# Reading an acidic edge: a nanobody against HypA

The binder's landing site on its target, the bacterial hydrogenase maturation nickel metallochaperone HypA, is a helix, a loop and the edge of a β-strand. Acidic side chains dominate this surface, with a few greasy patches and one prominent arginine among them. The binder is a nanobody, which reaches its target through three loops, CDR1, CDR2 and CDR3. No assay stands behind this tutorial: the structures and the binding outcomes alike are computed.

Target sequence: MHETHLFKNILKYLEAEEKEASKKIAKIYVTISEFGTLTPEHFEDHCRETFSGTKWEDMDIEIDRIPFGPEFNITKIDFAN

Starting binder sequence: QVQLQESGGGLVQPGGSLRLSCSASGSDISRYRLGWYRQALGKQRELVANIAPSGRTKYIDSVKGRFTISRDNAKNMVYLQMNSLKPEDTAVYFCNARYQFIYRSGGGYNYWGQGTQVTVSS

Predicted complex (target, then binder):
Amino acid sequence: MHETHLFKNILKYLEAEEKEASKKIAKIYVTISEFGTLTPEHFEDHCRETFSGTKWEDMDIEIDRIPFGPEFNITKIDFAN
Amino acid sequence: QVQLQESGGGLVQPGGSLRLSCSASGSDISRYRLGWYRQALGKQRELVANIAPSGRTKYIDSVKGRFTISRDNAKNMVYLQMNSLKPEDTAVYFCNARYQFIYRSGGGYNYWGQGTQVTVSS
Repeated sequence: MHETHLFKNILKYLEAEEKEASKKIAKIYVTISEFGTLTPEHFEDHCRETFSGTKWEDMDIEIDRIPFGPEFNITKIDFAN
Repeated sequence: QVQLQESGGGLVQPGGSLRLSCSASGSDISRYRLGWYRQALGKQRELVANIAPSGRTKYIDSVKGRFTISRDNAKNMVYLQMNSLKPEDTAVYFCNARYQFIYRSGGGYNYWGQGTQVTVSS
């Protein structure tokens, strides 16, 4: 349930960022808190489920575990040429 | 952990064909982006082609229409069919497997084979 709301927000954010940049997203950079309820494994599984069949299915995702900070954040986006 | 082993290189005349194979062991490669890179003597390693977990492919311009990358996830294999070979295709060809999820702390997985020599000369 918590992860469902997260991924709904991620999709909305990525759509807005592509529209703003007028370029296709190639890679996103995320941070995941070491002490939150979201694990990298659960994040990976949800990414595969959420992005399968979409234009973002093959985008690279770089994950940084952080000891303190928000449970999840997208810190950087690389766009395709 | 993934270990990659290339095969199928050799000496061929201009206009000839070769099929490179890459066998993966240690893990299922279905979730990996697979690729072929090449390095000519005295030059930097360059991408030739890659294929995503979805099957979507990308090629550098110099090989488009001549080379075809493919994957067989059930056999843990990736292939490069090379047609209409030219002397400038001469290089050591490397298989690469890269996981979609990259961990900054060092958990990201990017694996290379040892290379197989392709020589195109008359």

Both chains are numbered sequentially, so the nanobody numbers follow no antibody scheme.

On the target, the helix contributes P40, E41, E44, C47 and R48, the loop W56 to M59, and the strand D60 to D64. In the starting model, the binder's CDR3 lies along that strand. Its I102 and R104 pair with the strand backbone, F101 fills a pocket formed by E44, C47, I61 and I63, and R98 and R104 form salt bridges with acids. CDR1 and CDR2 cover R48 and the loop.

Each round changes the template, meaning the best design so far. Try to answer each question before reading the result.

## Round 1: R98Y

The binder's R98, in CDR3, forms a salt bridge with the target's D60. The mutation swaps this charged side chain for an aromatic one. Say we engineer R98Y into the binder: does the model predict a gain, a loss, or no real change in binding?

Result: A large predicted loss, so the template stays as it was. The model gives no reliable placement for Y98, but tyrosine carries no positive charge to offer D60, and that is the likely reason.

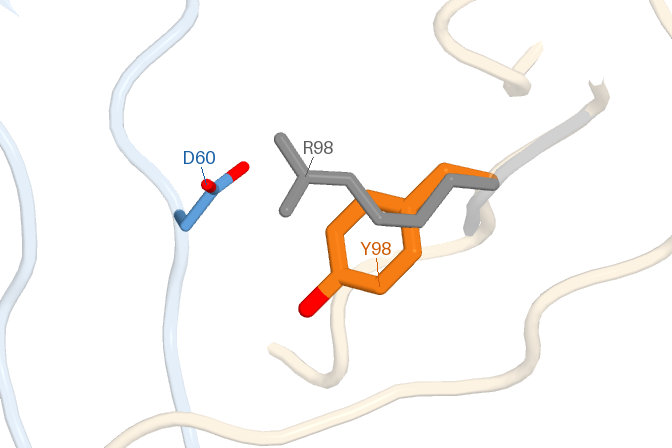
Close-up of R98Y near target residue D60, with the variant laid onto the earlier design's pose (old side chain gray, new one orange, target residues blue). These views use one predicted model apiece and draw its polar contacts as dashes; the text goes by what most predictions agree on, which may be fewer bonds.

## Round 2: R31E/S54Y

In CDR1, the binder's R31 lies against the target's R48, an uncomfortable meeting of like charges. In CDR2, S54 touches E57 and hydrogen-bonds to D58. The mutations place an acid at 31 and a large aromatic at 54. Would the R31E/S54Y variant be preferred over the template for engaging HypA?

Result: No, the template is predicted to bind better, and it is kept. Neither new side chain is placed with confidence. An acid facing R48 looks sensible on charge, so the bulk of Y54 may be the problem, but the pair was not separated.

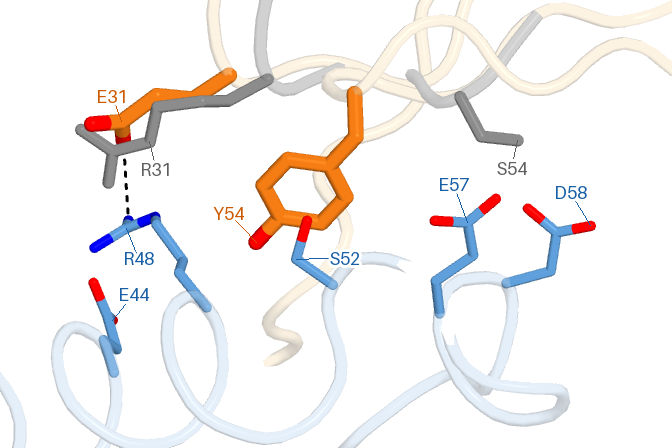
Close-up of R31E and S54Y, with target residues E44, R48, S52, E57 and D58.

## Round 3: K58R/Y103W

The binder's K58, in CDR2, has no steady contact with the target. Y103, in CDR3, rests on P40, E44 and I63 and hydrogen-bonds to E44. One mutation keeps the positive charge at 58, and the other enlarges the aromatic at 103. What happens to predicted affinity for the target when K58R/Y103W is introduced?

Result: Affinity is predicted to fall, and the template is unchanged. The contacts do not explain why, since neither new residue has a dependable position. The larger tryptophan may fit poorly where tyrosine sat.

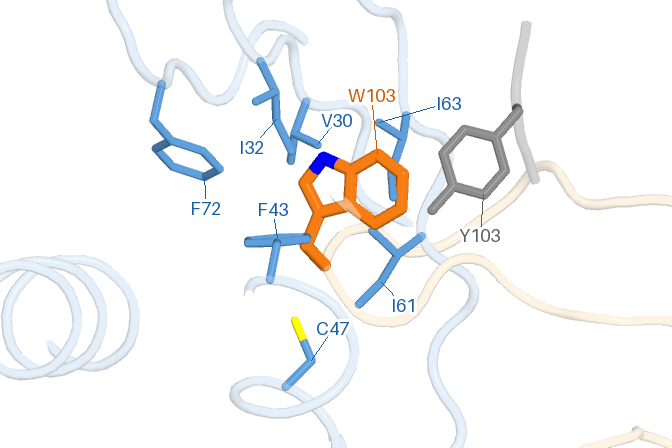
Close-up of Y103W, laid onto the earlier design's pose, with target residues V30, I32, F43, C47, I61, I63 and F72.

## Round 4: A52P/R98T/Q100Y/F101K

Here one CDR2 residue and three CDR3 residues change. The binder's A52 touches D58, and R98 holds D60. The side chain of Q100 hydrogen-bonds to the backbone of E57 and M59, while its own backbone pairs with I61. F101 sits among E44, C47, I61 and I63. Relative to the template, is A52P/R98T/Q100Y/F101K predicted to be a tighter or a looser binder of HypA?

Result: Much looser, by prediction, and the template carries on. The new contacts cannot be read reliably. The set removes the charge facing D60 and puts a charged lysine in a partly greasy pocket, either of which could hurt, though no single mutation can be blamed.

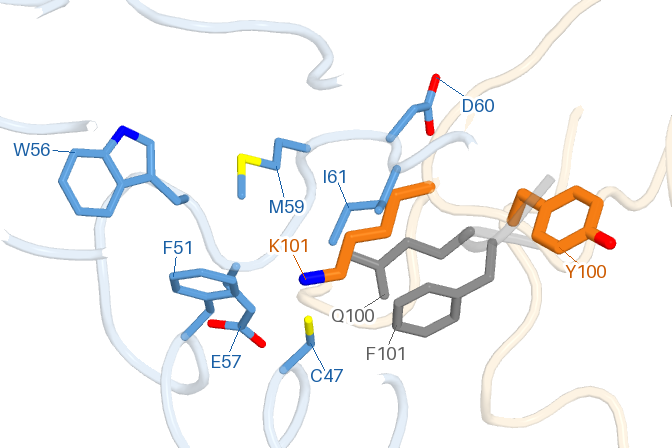
Close-up of Q100Y and F101K, laid onto the earlier design's pose, with target residues C47, F51, W56, E57, M59, D60 and I61.

## Round 5: F101M/I102S/Y103I/R104Y

This set rewrites the middle of CDR3. In the template, F101 fills its pocket and Y103 reaches P40, E44 and I63. I102 pairs with the backbone of I61 and I63 and covers E62. R104 also pairs with I63, and forms salt bridges with E62 and D64. Classify the predicted effect of F101M/I102S/Y103I/R104Y on interface affinity: enhancing, neutral, or detrimental?

Result: Strongly detrimental, as modelled, so the template is retained. None of the four replacements is placed with confidence. Losing the positive charge of R104 beside two acids is one plausible cause among several.

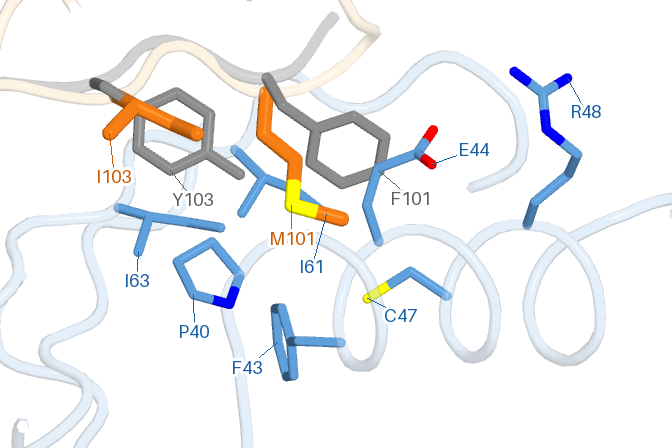
Close-up of F101M and Y103I, with target residues P40, F43, E44, C47, R48, I61 and I63.

## Round 6: Q100G/F101Y/I102V/Y103D

The same stretch of the binder's CDR3 changes again, from one residue earlier. Q100 holds the backbone of E57 and M59, F101 fills the pocket, I102 pairs along the strand, and Y103 hydrogen-bonds to E44. Say we engineer Q100G/F101Y/I102V/Y103D into the binder: predicted gain, loss, or no real change?

Result: A large predicted loss, and the template does not move. The model offers no trustworthy view of the new contacts. Glycine has no side chain to replace Q100's hydrogen bonds, and D103 brings a negative charge towards E44, so both are suspects.

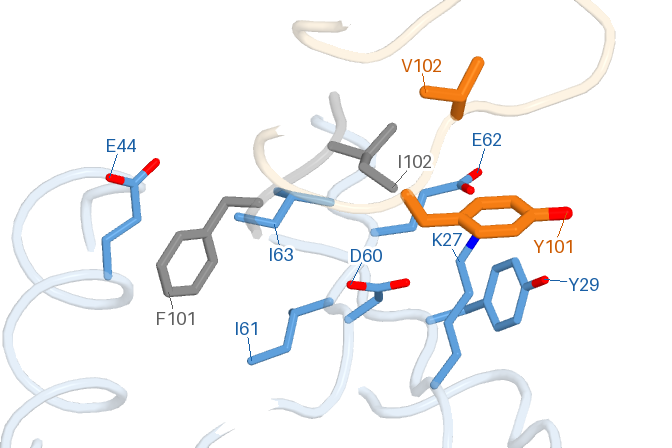
Close-up of F101Y and I102V, laid onto the earlier design's pose, with target residues K27, Y29, E44, D60, I61, E62 and I63.

## Round 7: A52L/R56Y/R98L/Y99E

In CDR2, the binder's A52 touches D58 and R56 grazes K55 and D58. In CDR3, R98 forms its salt bridge with D60 and Y99 hydrogen-bonds to E44. The four mutations remove two positive charges and add a negative one. Would the A52L/R56Y/R98L/Y99E variant be preferred over the template?

Result: No, the template is the predicted better binder and remains in place. The new side chains have no settled positions. Making the binder more negative opposite an acidic surface probably counts against it, though the four effects cannot be divided.

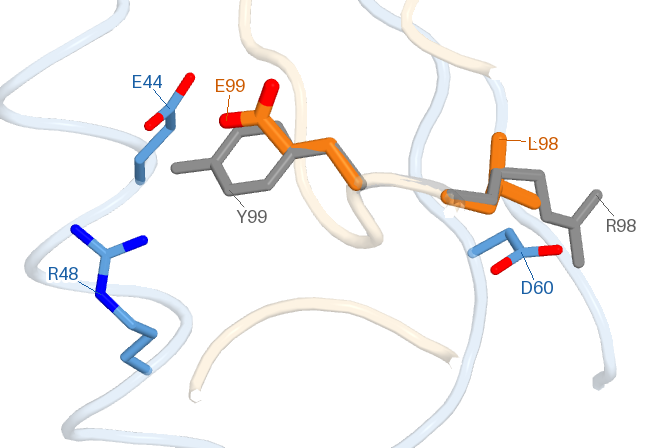
Close-up of R98L and Y99E, laid onto the earlier design's pose, with target residues E44, R48 and D60.

## Round 8: A52H

The binder's A52, in CDR2, is a small residue lying against the target's D58. Histidine is larger, polar and able to hydrogen-bond. What happens to predicted affinity for HypA when A52H is introduced?

Result: Affinity is predicted to rise, and A52H becomes the new template. H52 hydrogen-bonds to E57 and lies against it, where the alanine had touched D58. F101 also gains contact with R48. The added polar contact with an acid is the likely benefit.

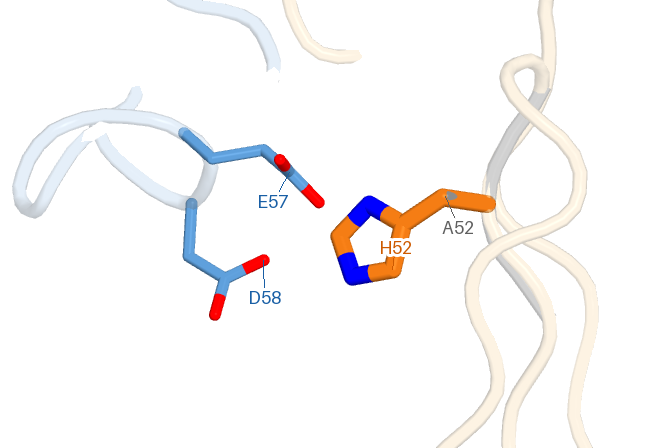
Close-up of A52H, with the old binder laid onto the new pose, and target residues E57 and D58.

## Round 9: R31D/Y99S/Q100R/Y103R

In the new template, the binder's R31 forms a salt bridge with D45 but also crowds the like-charged R48. Y99 contacts E44. The side chain of Q100 hydrogen-bonds to the backbone of M59, and its backbone pairs with I61. Y103 touches P40, E44 and I63. Relative to the template, is R31D/Y99S/Q100R/Y103R a tighter or a looser binder, by prediction?

Result: Tighter, so all four mutations are carried forward. D31 now forms a salt bridge with R48, and R103 forms salt bridges with E41 and E44 while still touching P40. S99 only skims D60, and R100 keeps just the backbone pairing with I61. There are costs, including R56's salt bridge with E57 and F101's contact with I63. Better charge matching is the likely gain, but the share of each mutation is unknown.

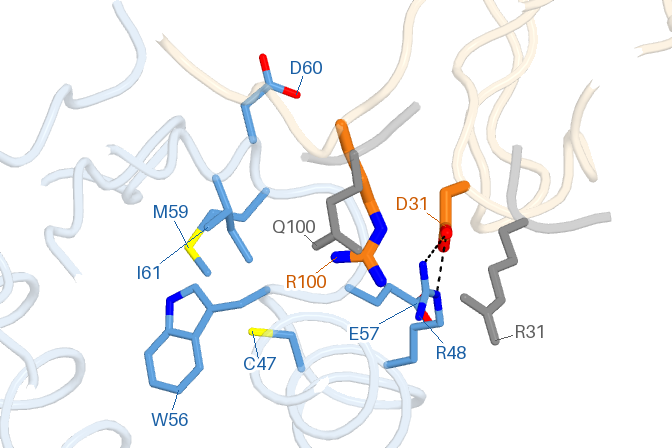
Close-up of R31D and Q100R, with target residues C47, R48, W56, E57, M59, D60 and I61.

## Round 10: P53K

The binder's P53, in CDR2, just grazes the target's D58. Lysine would bring a long, positively charged side chain to a loop with two acids nearby. Classify the predicted effect of P53K on interface affinity: enhancing, neutral, or detrimental?

Result: Detrimental, according to the model, so proline stays. K53 makes only fleeting contact with R48, E57 and D58, and no salt bridge forms. Its closeness to the like-charged R48 may be part of the cost.

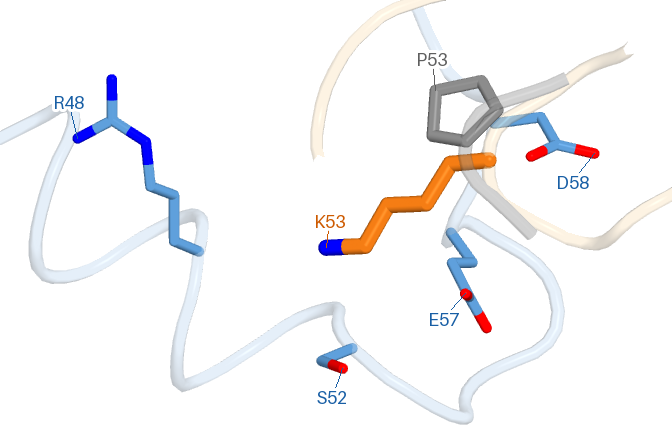
Close-up of P53K, with target residues R48, S52, E57 and D58.

## Round 11: S54Y/R100Y/F101W/R104Y

The binder's S54, in CDR2, touches E57 and hydrogen-bonds to D58 through both backbone and side chain. In CDR3, R100 pairs with I61, F101 lies among E44, C47, R48 and I61, and R104 forms a salt bridge with E62. All four become large aromatics. Say we engineer S54Y/R100Y/F101W/R104Y into the binder: predicted gain, loss, or no real change?

Result: A large predicted loss, with the template left alone. No new contact can be trusted. Two arginines have gone from an interface facing many acids, which is a reasonable suspicion but not an isolated cause.

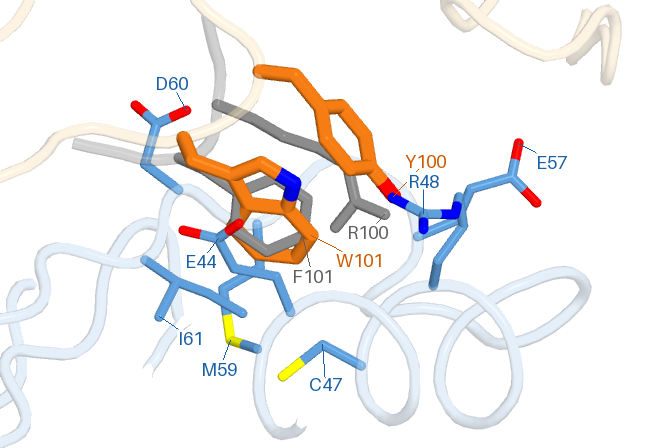
Close-up of R100Y and F101W, with target residues E44, C47, R48, E57, M59, D60 and I61.

## Round 12: R100L/F101Y

This round touches only two neighbours in the binder's CDR3. R100 pairs with the backbone of I61, and F101 sits among E44, C47, R48 and I61. Leucine removes a charge, while tyrosine adds a hydroxyl to the ring. Would the R100L/F101Y variant be preferred over the template?

Result: No, the template is predicted to bind far better, and it stands. The new pose is too uncertain to show why. Swapping a charged residue for a greasy one beside an acidic loop may matter, as may a polar group in F101's pocket.

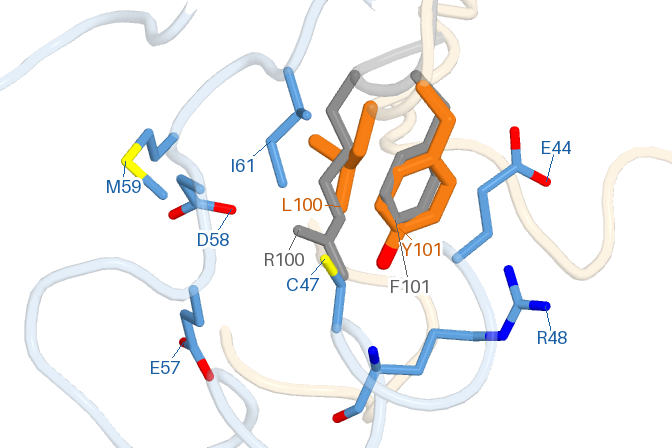
Close-up of R100L and F101Y, with target residues E44, C47, R48, E57, D58, M59 and I61.

## Round 13: S99R/R103L

The binder's S99 skims D60, and R103 touches P40 while forming salt bridges with E41 and E44. Both residues are in CDR3, and the mutations in effect move a positive charge from 103 to 99. What happens to predicted affinity when S99R/R103L is introduced?

Result: Affinity is predicted to fall sharply, and the template persists. L103 keeps P40 and adds I63 but loses both salt bridges. R99 does no more than skim D60, so the relocated charge recovers nothing there. R100 gains a hydrogen bond to the backbone of M59, which evidently does not compensate. The lost salt bridges are the likeliest cause.

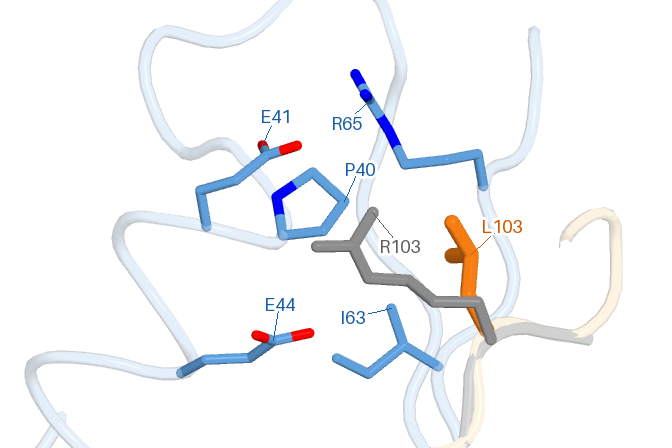
Close-up of R103L, with target residues P40, E41, E44, I63 and R65.

## Round 14: H52A/K58D/R100Q/R103Y

Three of these mutations restore starting residues: H52A in CDR2, and R100Q and R103Y in CDR3. The binder's H52 touches D58, R100 pairs with I61, and R103 bridges to E41 and E44. K58, which has no steady contact, becomes an acid. Relative to the template, is H52A/K58D/R100Q/R103Y predicted to be tighter or looser?

Result: Much looser in the prediction, so none of it is kept. The new contacts are not resolved. The set removes three positive charges and adds a negative one, a poor trade opposite so many acids, though the mutations were not tested apart.

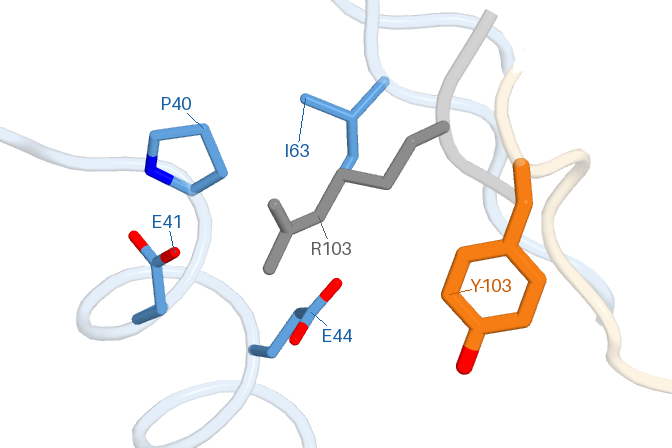
Close-up of R103Y, laid onto the earlier design's pose, with target residues P40, E41, E44 and I63.

## Round 15: I102F

The binder's I102, in CDR3, pairs through its backbone with I61 and I63, and its side chain covers E62. Phenylalanine is also greasy, but larger and aromatic. Classify the predicted effect of I102F on interface affinity: enhancing, neutral, or detrimental?

Result: Strongly detrimental, by prediction, and isoleucine remains. The listed contacts are the same before and after, so they do not explain the drop. The extra bulk may carry a cost they do not show.

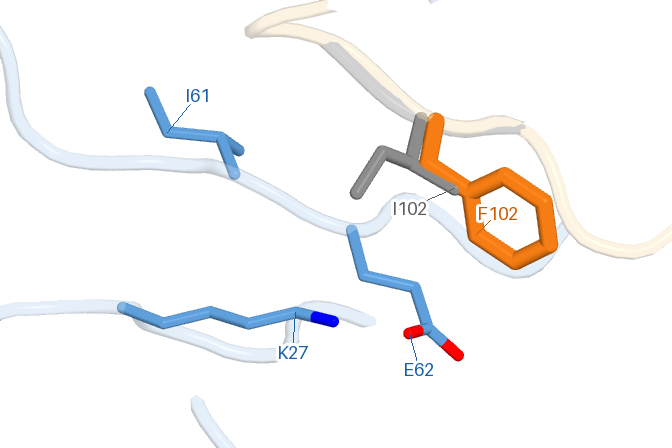
Close-up of I102F, with target residues K27, I61 and E62.

## Round 16: D31R/H52A/R103Y/S105P

The binder's D31 forms a salt bridge with R48, H52 touches D58, and R103 holds E41 and E44. S105, at the far side of CDR3, has no steady contact. The first three mutations return to starting residues, and the fourth brings in proline. Say we engineer D31R/H52A/R103Y/S105P into the binder: predicted gain, loss, or no real change?

Result: A predicted loss, leaving the template as it was. R31 again faces R48 with like charge, and Y103 has one hydrogen bond to E44 in place of two salt bridges. R56 regains its salt bridge with E57 and R100 reaches the backbone of M59, yet the balance is still negative. Poorer charge matching is the likely reason.

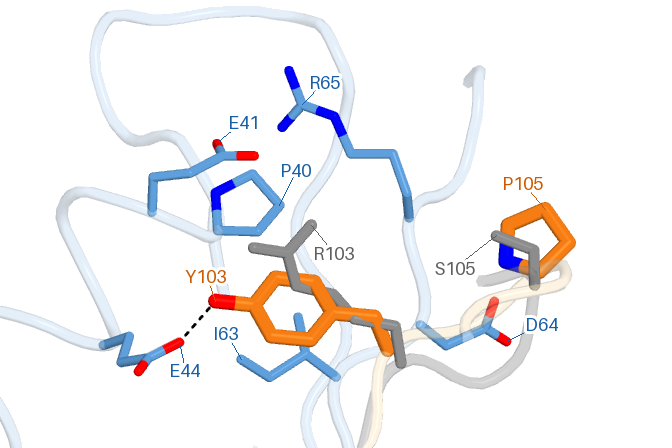
Close-up of R103Y and S105P, with target residues P40, E41, E44, I63, D64 and R65.

## Round 17: H52A/R56K

Both mutations are in the binder's CDR2. H52 touches D58, and R56 only grazes it. Alanine is the smaller side chain, while lysine keeps the positive charge. Would the H52A/R56K variant be preferred over the template?

Result: Yes, it is predicted to bind better, and it becomes the template. K56 forms a salt bridge with E57, A52 still touches D58, and R100 gains a hydrogen bond to the backbone of M59. The new salt bridge is the likely contributor, though the two mutations came together.

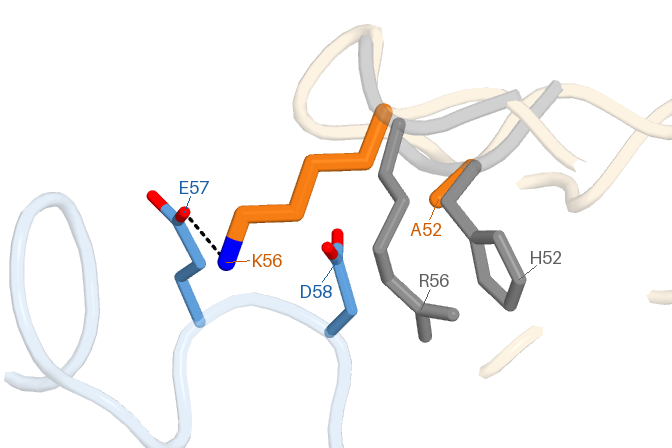
Close-up of H52A and R56K, with target residues E57 and D58.

## Round 18: A52R/R104A

The binder's A52, in CDR2, lies against D58. R104, in CDR3, forms salt bridges with E62 and D64 and pairs with the backbone of I63. In effect, a positive charge leaves one loop and appears in another. What happens to predicted affinity when A52R/R104A is introduced?

Result: Affinity is predicted to fall, and the template holds. A104 keeps the backbone pairing and still touches E62 and D64, but both salt bridges are gone. R52 touches D58 without forming one. That net loss of charge pairing probably explains the result.

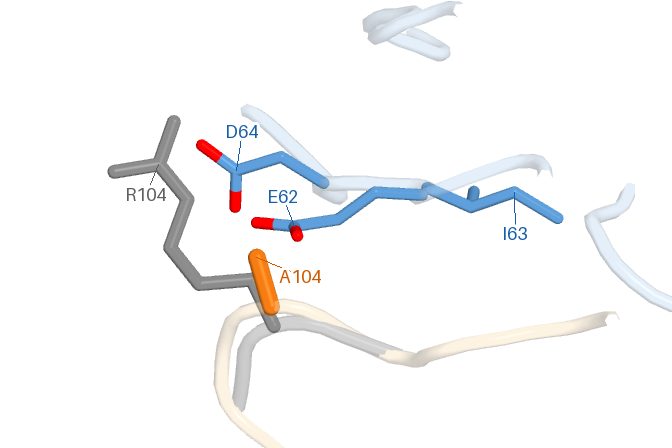
Close-up of R104A, with target residues E62, I63 and D64.

## Round 19: R100T

In the current template, the side chain of the binder's R100 hydrogen-bonds to the backbone of E57 and M59, while its own backbone pairs with I61. Threonine is shorter and uncharged. Relative to the template, is R100T predicted to be a tighter or a looser binder of HypA?

Result: Much looser, as computed, so arginine stays. T100 keeps the backbone pairing with I61 but loses the side-chain hydrogen bonds to E57 and M59. Threonine is probably too short to replace them.

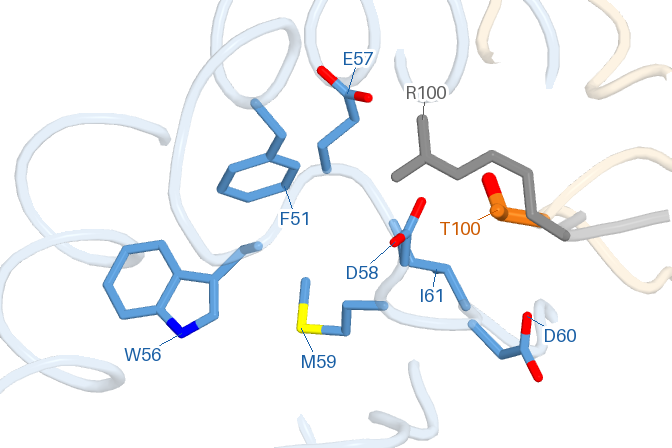
Close-up of R100T, with target residues F51, W56, E57, D58, M59, D60 and I61.

## The best design

The template after round 17 is the best design overall, and it is predicted to bind far better than the start. It differs by R31D, R56K, Y99S, Q100R and Y103R; position 52 is alanine once more.

Final binder sequence: QVQLQESGGGLVQPGGSLRLSCSASGSDISDYRLGWYRQALGKQRELVANIAPSGKTKYIDSVKGRFTISRDNAKNMVYLQMNSLKPEDTAVYFCNARSRFIRRSGGGYNYWGQGTQVTVSS

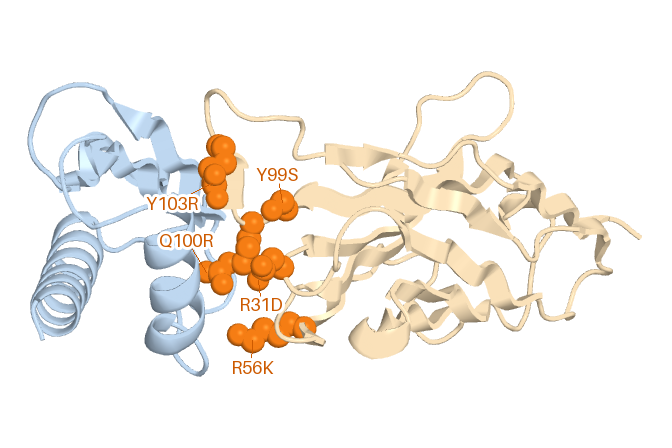
The whole final complex, with the target pale blue, the binder pale orange, and the side chains that differ from the start shown as orange spheres.

## What this target wants from a binder

The predictions favor a binder that answers HypA's acids with well-placed positive charge. CDR3 carries most of the interface. R98 facing D60 has the clearest support, because replacing it alone costs a great deal. R100 is similar: threonine alone is far worse, and every other replacement of this arginine also lost, though in company. Arginine at 103, facing E41 and E44, and at 104, facing E62 and D64, also looks favorable, but neither was tested alone.

Between these charges, the predictions favor a greasy core of modest size. Phenylalanine at 101 outlasted lysine, methionine, tyrosine and tryptophan, always in combined changes. Isoleucine at 102 is better supported, since phenylalanine alone is strongly unfavorable there.

The target's R48 is the exception to the acidic rule. Aspartate at binder position 31 suits it in the model, but glutamate arrived in a losing pair, so a negative charge alone does not assure a gain. In CDR2, a small serine at 54 and proline at 53 are favored, and lysine at 56 can pair with E57. Position 52 depends on context: histidine helped alone, yet alanine returned in a later improvement alongside R56K.

The things to avoid follow from this: removing arginines that hold acids, adding negative charge opposite the target's glutamates and aspartates, and forcing bulk into the strand-facing part of CDR3. Positive charge is no cure-all either. K53 lost without finding a partner, and R99 and R52 found none in variants that also lost. In these predictions, where a charge sits matters as much as its sign.